The binder covers a surface of the SiaC family regulatory phosphoprotein domain-containing protein from Crocinitomicaceae that is built mainly from helices and loops. Aromatic and aliphatic side chains lie there beside a cluster of acidic ones.

The target has this sequence: MSVNIEASIKTPAINMSETDGSISIKGISIPEDPHEFYGPLIQAISEYKTTPAERTALNLHLEYFNTSSTLIIRNLIKELHGIKTKTELVVNWFFESDDEDMKEAGEEFALLFADIKFNVTPVDSFA

The starting design is an 82-residue minibinder: QETSEERRARLRAERRPNLLPEAIRLIREYAKQYGVDDPLEDLTPESIEEYFQSSGPSNYSDFGVRLLVLMEKRLAAKLAAQ

In silico complex, binder last:
């Protein structure tokens, strides 16, 4: 199963490849209906968990996200946490080097999931 | 031509009036997800506003995550007391 959603001004790009075990969320997350927007990804992860790839990477390049997206992101990571014994799971939280707020958000999420490999990694630009 | 830094600053400024109502919604969605009445029973508009101000003015994304962490701790404490 794969998910490919293009970014908009209020919602991120989402790309998932079950073959590669890769999930990418990139951009701005301010959806009016977060459950509707993230629904396809939630469903794809649920199906992926039954026969996951040997390695699974969740890659997050969030320029900004609102409070309602916070719970969605936490729940996505929690679903993947549930299969950490079946796959080599890594979460990569990227932040633009001048974005201290996004760095701190990543560090807080890493604390919630201390038993997952969770990297908080600077980049010059998401471009 | 808006840089990434300028866009983040603009979004933060535009979303500041939404921070408190969004925090209240996050608390209610969390409570609904876990079937509890109030995971943070001392949370009122006044106490959330006080927490927001004491955490600093700048980190709207980090504020939501910090609030989530607080709710996780209090839910765990409530369950342990049963």
């Amino acid at each position: 199963m794969s998910v490919n959603i293009e970014a908009s001004i209020k919602t991120p790009a989402i790309n998932m490849s079950e073959t590669d075990g890769s999930i990418s969320i990139k951009g701005i997350s301010i959806p009016e209906d977060p459950h509707e927007f993230y629904g396809p990804l939630i469903q794809a992860i649920s199906e992926y968990k039954t026969t996951p790839a040997e390695r699974t990477a969740l890659n997050l390049h969030l320029e900004y996200f609102n409070t309602s997206s916070t719970l969605i992101i936490r729940n996505l990571i929690k679903e993947l946490h549930g299969i950490k014994t079946k796959t080599e799971l890594v979460v990569n939280w990227f932040f633009e080097s001048d974005d201290e707020d996004m760095k701190e958000a990543g560090e807080e999420f890493a604390l919630l999931f201390a038993d997952i490999k969770f990297n908080v990694t600077p980049v010059d630009s998401f471009a | 031509q808006e840089t990434s830094e300028e866009r983040r600053a603009r979004l933060r400024a535009e979303r500041r009036p939404n921070l408190l109502p969004e925090a209240i919604r996050l608390i209610r969605e969390y409570a609904k997800q876990y079937g509890v009445d109030d995971p943070l029973e001392d949370l009122t508009p006044e106490s959330i506003e006080e927490y927001f101000q004491s955490s600093g003015p700048s980190n709207y994304s980090d504020f939501g995550v910090r609030l989530l962490v607080l709710m996780e701790k209090r839910l765990a404490a409530k369950l342990a007391a049963q």

All structures and changes in binding described here are predictions, and none is a measurement. Each mutant is made from, and compared with, the best design so far, called the incumbent. Residues belong to the binder unless identified as the target's.

## Mutant 1: R25G, S58L, E72K

In helix 3, E72 forms a salt bridge with target R74. Loop residue S58 grazes target D101, and R25 in helix 1 makes no lasting contact. Relative to the incumbent, these substitutions are predicted to make a much poorer binder. No reliable complex emerges. Lysine may repel target R74, although glycine could also weaken helix 1.

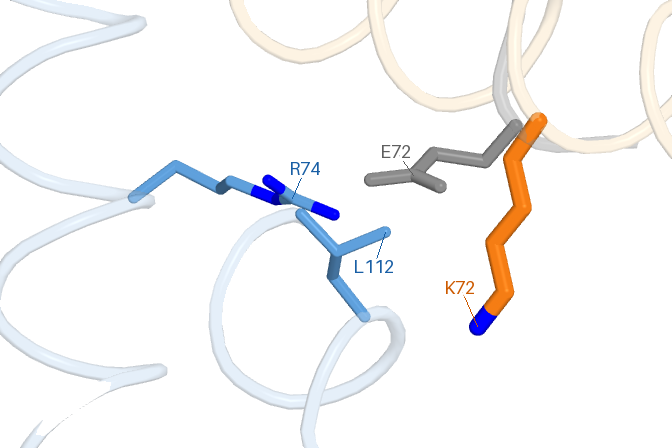
E72K is shown with the old side chain gray, the new one orange, and target R74 and L112 blue. Only one of the repeated predictions is pictured each time, with dashes for its possible hydrogen bonds; a bond that most other predictions lack is treated as absent in the text.

## Mutant 2: E22L, Y34L, L68M

In helix 1, E22 hydrogen-bonds to the backbone of target T67, and Y34 to target R74 and K78. L68 in helix 3 rests against target R74 and L112. In simulations, the mutant is predicted to bind far less favorably than the incumbent. Its placement is uncertain, perhaps because leucine side chains cannot supply those hydrogen bonds.

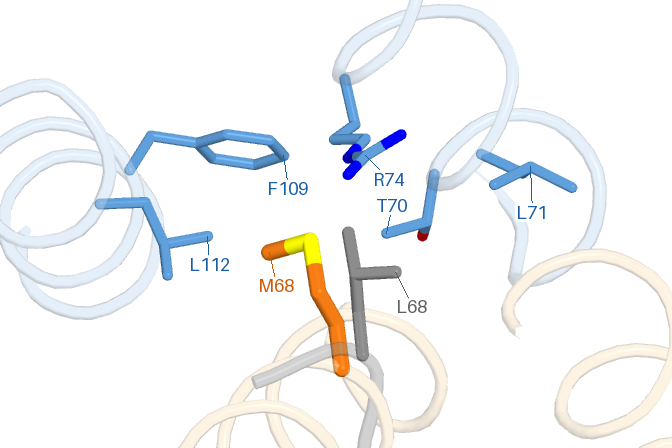
L68M is shown with target T70, L71, R74, F109 and L112.

## Mutant 3: A23S, V69Y

A23 in helix 1 brushes target T67, while V69 in helix 3 lies against target L112. The predicted effect on binding, judged against the incumbent, is a reduction. Both contacts persist, and R12 even gains a salt bridge to target D99, so the contacts do not explain the loss.

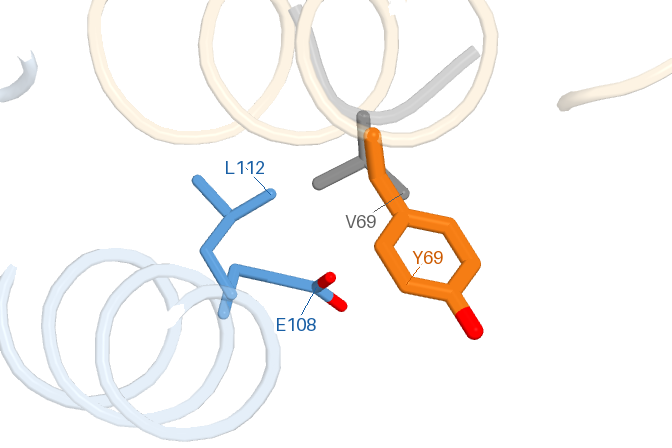
V69Y is shown beside target E108 and L112.

## Mutant 4: R8A, L11Q

Early in helix 1, R8 forms salt bridges with target E96, D98 and D99, and L11 covers target I28 and Y64. The substitutions are expected to make a much poorer binder than the incumbent. No dependable pose is found, plausibly because charge pairing and hydrophobic packing are disrupted together.

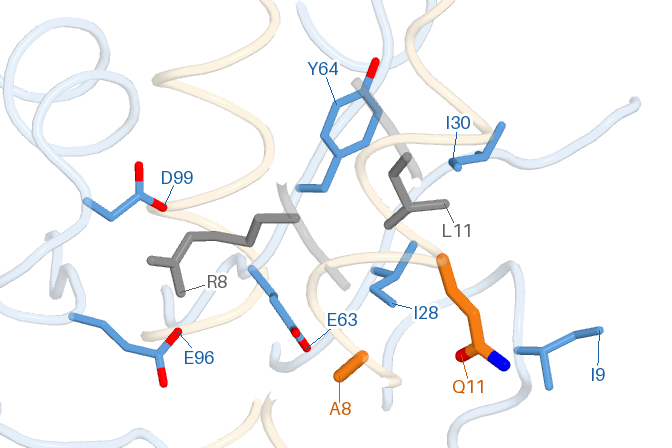
R8A and L11Q are laid onto the earlier design's pose, near target I28, Y64, E96 and D99.

## Mutant 5: Q33S, N59Y, R66M

Q33 in helix 1 hydrogen-bonds to target N75, loop residue N59 contacts target D101, and R66 in helix 3 pairs with target E104. The modelled mutant binds less favorably than the incumbent. S33 loses steady contact, Y59 only skims the target, and M66 keeps its packing against target E108 without the salt bridge. Either lost polar interaction could contribute.

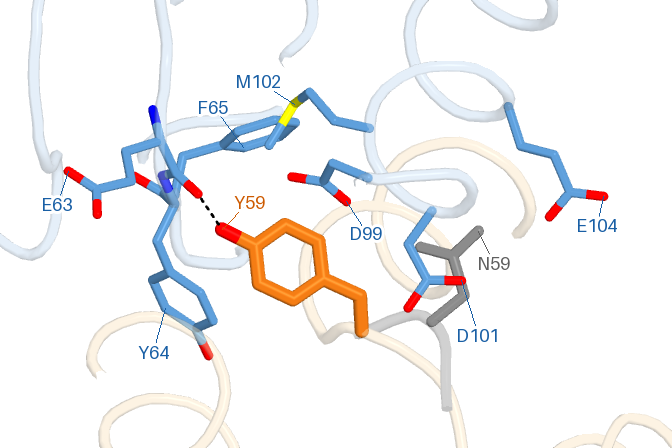
N59Y is shown near target Y64, D101 and E104.

## Mutant 6: E22I, L26Y

E22 bonds to the backbone of target T67, and L26, a helical turn away, sits against target T67 and L71. The computed effect on binding is a large reduction. The binder has no well-defined position. Isoleucine cannot make the hydrogen bond, and a rigid tyrosine ring may fit poorly here.

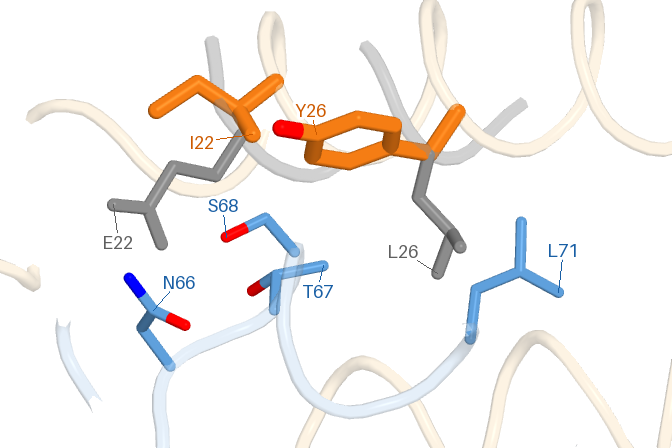
L26Y and E22I are shown with target N66, T67, S68 and L71.

## Mutant 7: L26R, S58P

L26 contacts target T67 and L71, whereas S58 scarcely reaches target D101. Relative to the incumbent, the substitutions yield a far poorer predicted binder. The complex cannot be modelled with confidence. A charge beside target L71 may be costly, or proline may distort the binder's loop.

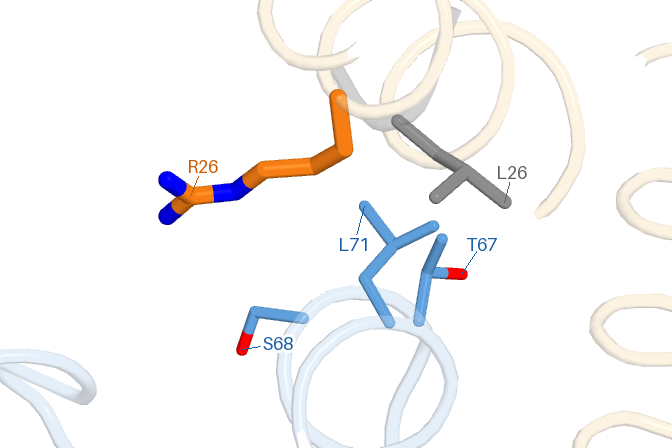
L26R is shown with target T67, S68 and L71.

## Mutant 8: D62S, G64S

In helix 3, D62 touches target A105 but lies near the like charges of target E104 and E108. G64 makes only glancing contact with target T67 and T70. In simulations, this mutant is predicted to bind more favorably, and it becomes the incumbent.

S62 now hydrogen-bonds to target D101, as do the backbones of residues 60 to 62. S64 fits against both threonines and bonds to target T70, although Y34 loses its bond to target K78. Relief of repulsion and closer packing are both plausible causes.

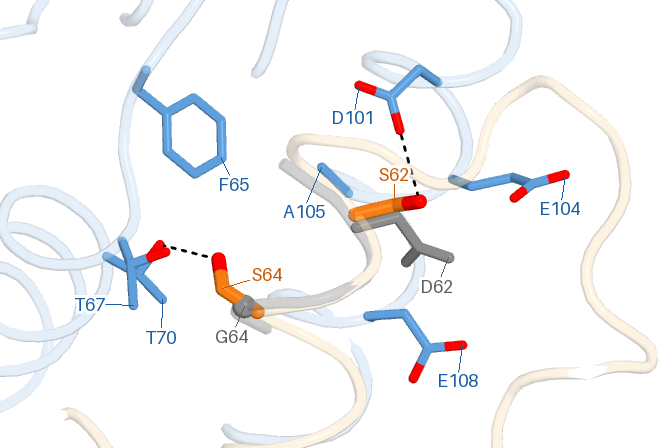
D62S and G64S are shown with target T67, T70, D101, E104 and E108.

## Mutant 9: R8E, L68S, V69F

R8 pairs with target E96, D98 and D99, while L68 and V69 both meet target L112. Judged against the new incumbent, the effect is a large reduction in predicted binding. No convincing pose remains. Glutamate probably repels the acidic cluster, and the other substitutions may disturb helix 3 packing.

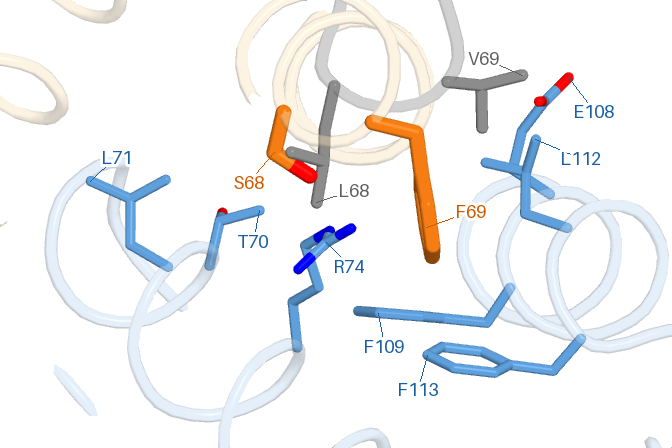
L68S and V69F are shown near target R74, E108, F109 and L112.

## Mutant 10: E22Q, Y51F

E22 hydrogen-bonds to target T67, and Y51 in helix 2 has no stable target contact. The substitutions are predicted to make a roughly equivalent binder, so the incumbent stays. Q22 retains the bond and also reaches the backbone of target T67, suggesting that this position needs no negative charge.

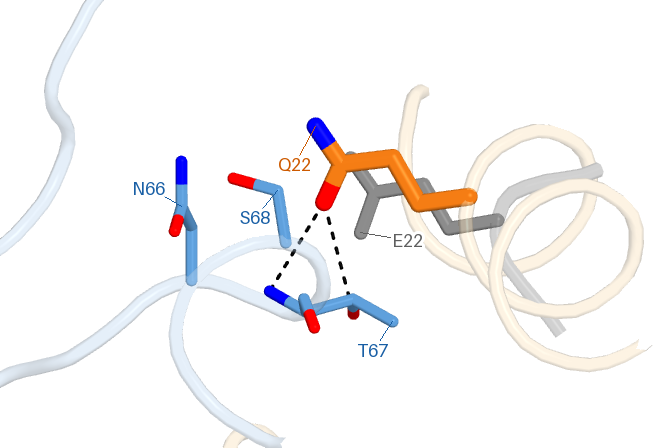
E22Q is shown with target N66, T67 and S68.

## Mutant 11: R15D, E22Q, R66K

R15 in helix 1 leans on target Y64, E22 bonds to target T67, and R66 now only rests against target E108. The mutant is computed to bind more favorably than the incumbent and replaces it.

D15 adds a hydrogen bond to target Y64, Q22 bonds to the backbone of target T67 and S68, and K66 forms a salt bridge with target E104. Because E22Q was neutral alongside Y51F, the other substitutions seem likelier contributors, but neither is isolated.

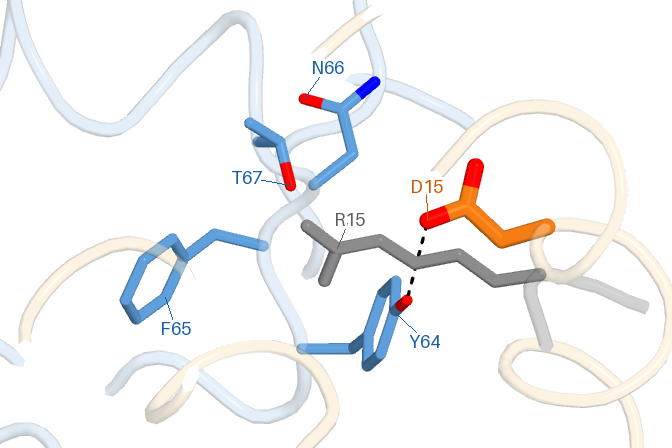
R15D is shown with target Y64, F65, N66 and T67.

## Mutant 12: S4K, E5D, S64T

Near the start of helix 1, S4 hydrogen-bonds to target E63 and E96, and E5 lies near target D98. S64 contacts target T67 and T70. The computed effect on binding is a reduction. K4 trades the hydrogen bonds for a salt bridge to target E96, and D5 still faces a like charge. T64 keeps its bond to target T70 but loses packing there, so a branched side chain may fit less well.

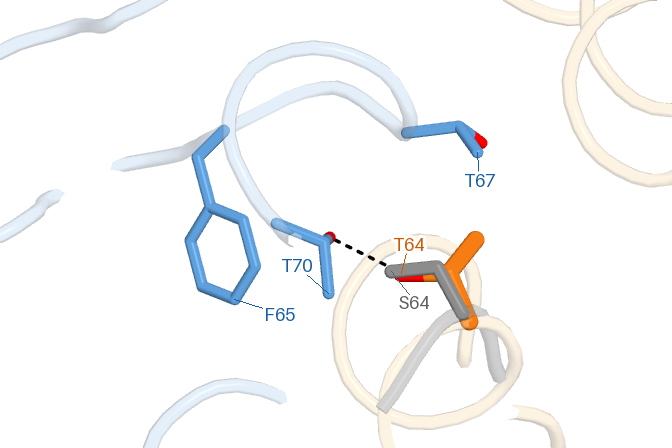
S64T is shown with target F65, T67 and T70.

## Mutant 13: L26M, N59S

L26 rests on target T67 and L71, and N59 now only brushes target D101. These substitutions make a better predicted binder, which becomes the incumbent. M26 extends the packing to target T70, while S59 remains peripheral. Elsewhere, Y30 meets target L71 and S62 bonds to target E104. Flexible, nonpolar methionine may suit this site better than tyrosine or arginine, though N59S could share the credit.

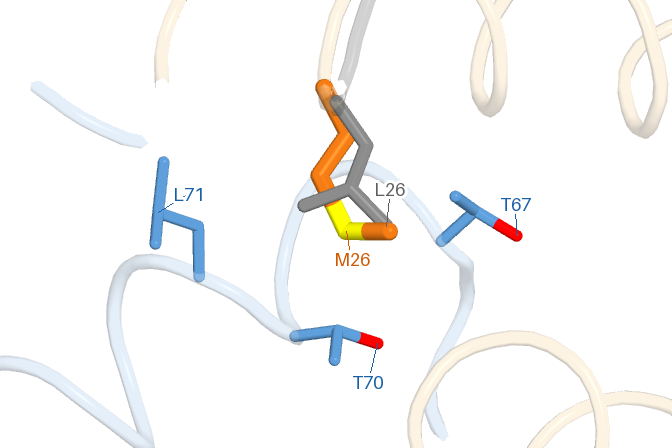
L26M is shown with target T67, T70 and L71.

## Mutant 14: Y30F, V69A

Y30 in helix 1 contacts target L71, and V69 contacts target L112. In simulations, the mutant is predicted to bind about as favorably as the incumbent, which is retained. F30 and A69 preserve these contacts, although L68 loses target L112 and S62 its bond to target E104. Neither the tyrosine hydroxyl nor valine's bulk appears essential.

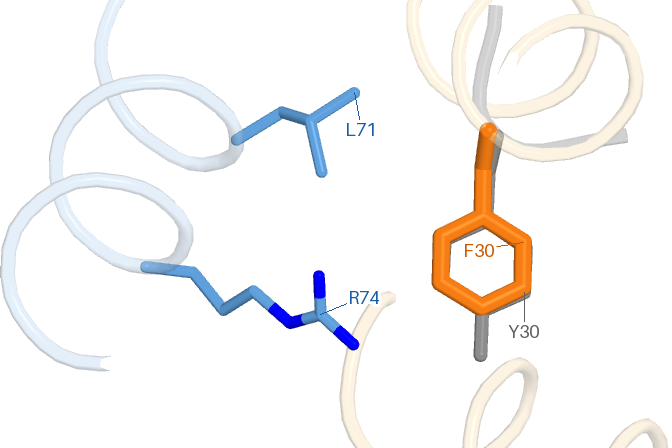
Y30F is shown with target L71 and R74.

## Mutant 15: Q1M, E5K

The terminal Q1 has no regular partner, and E5 sits near the like charge of target D98. The predicted effect on binding is neutral, and the incumbent stays. M1 remains free and K5 hardly reaches target D98, which may explain why reversing the charge achieves little.

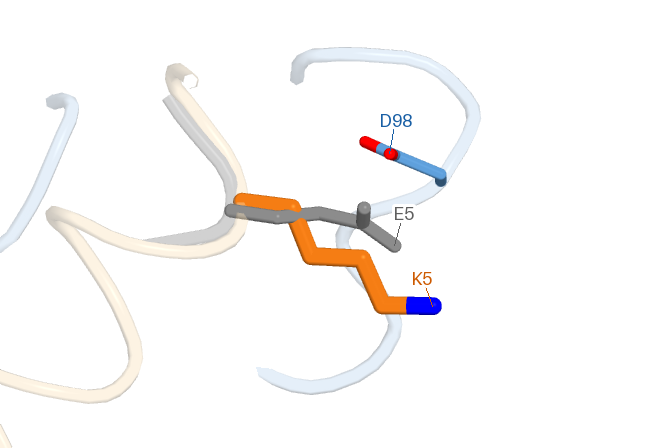
E5K is shown beside target D98.

## Mutant 16: D15N, S62W, V65N

D15 hydrogen-bonds to target Y64, and S62 to target D101 and E104. V65 in helix 3 nestles among target F65, A105, E108 and F109. Relative to the incumbent, the substitutions are predicted to make a far poorer binder.

N15 and W62 lose those hydrogen bonds. N65 bonds to the backbone of target A105 but leaves target F65. Tryptophan may be too large for this close approach, and asparagine too polar for its aromatic neighbors.

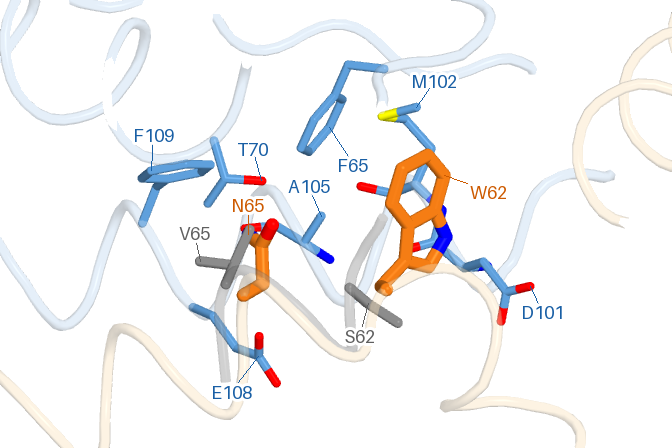
V65N and S62W are shown near target F65, D101, A105 and F109.

## The resulting design

Mutant 13 is the best design overall, with far better predicted binding than the start. It carries R15D, E22Q, L26M, N59S, D62S, G64S and R66K.

Its sequence is: QETSEERRARLRAEDRPNLLPQAIRMIREYAKQYGVDDPLEDLTPESIEEYFQSSGPSSYSSFSVKLLVLMEKRLAAKLAAQ

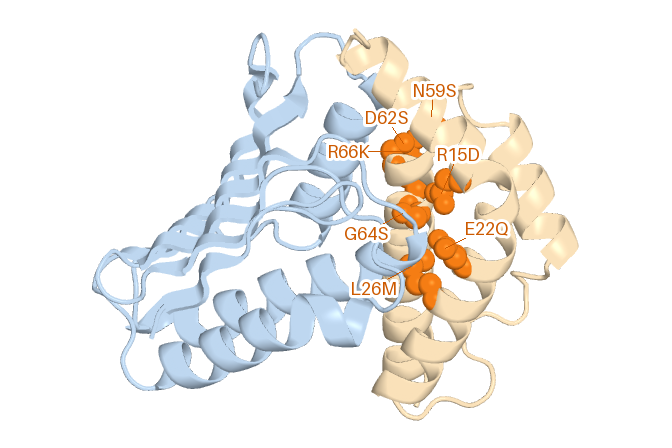
The final complex shows the target in pale blue and the binder in pale orange, with side chains that differ from the start as orange spheres.

Because the substitutions come in groups, preferences at single positions are inferences. Along helix 1, the predictions favor arginine at 8 facing target E96, D98 and D99, and leucine at 11 against target I28 and Y64. They favor hydrogen-bonding side chains at 15, 22 and 34, and a flexible nonpolar one at 26.

Along helix 3, they favor small polar residues at 62 and 64, and aliphatic ones at 65 and 68 against target F65, F109 and L112. Lysine at 66 complements target E104, and glutamate at 72 complements target R74. The predictions argue against acidic residues at 8 or 62, a positive charge at 26 or 72, polar replacements at 11, 65 or 68, and large aromatic side chains at 26, 62 or 69.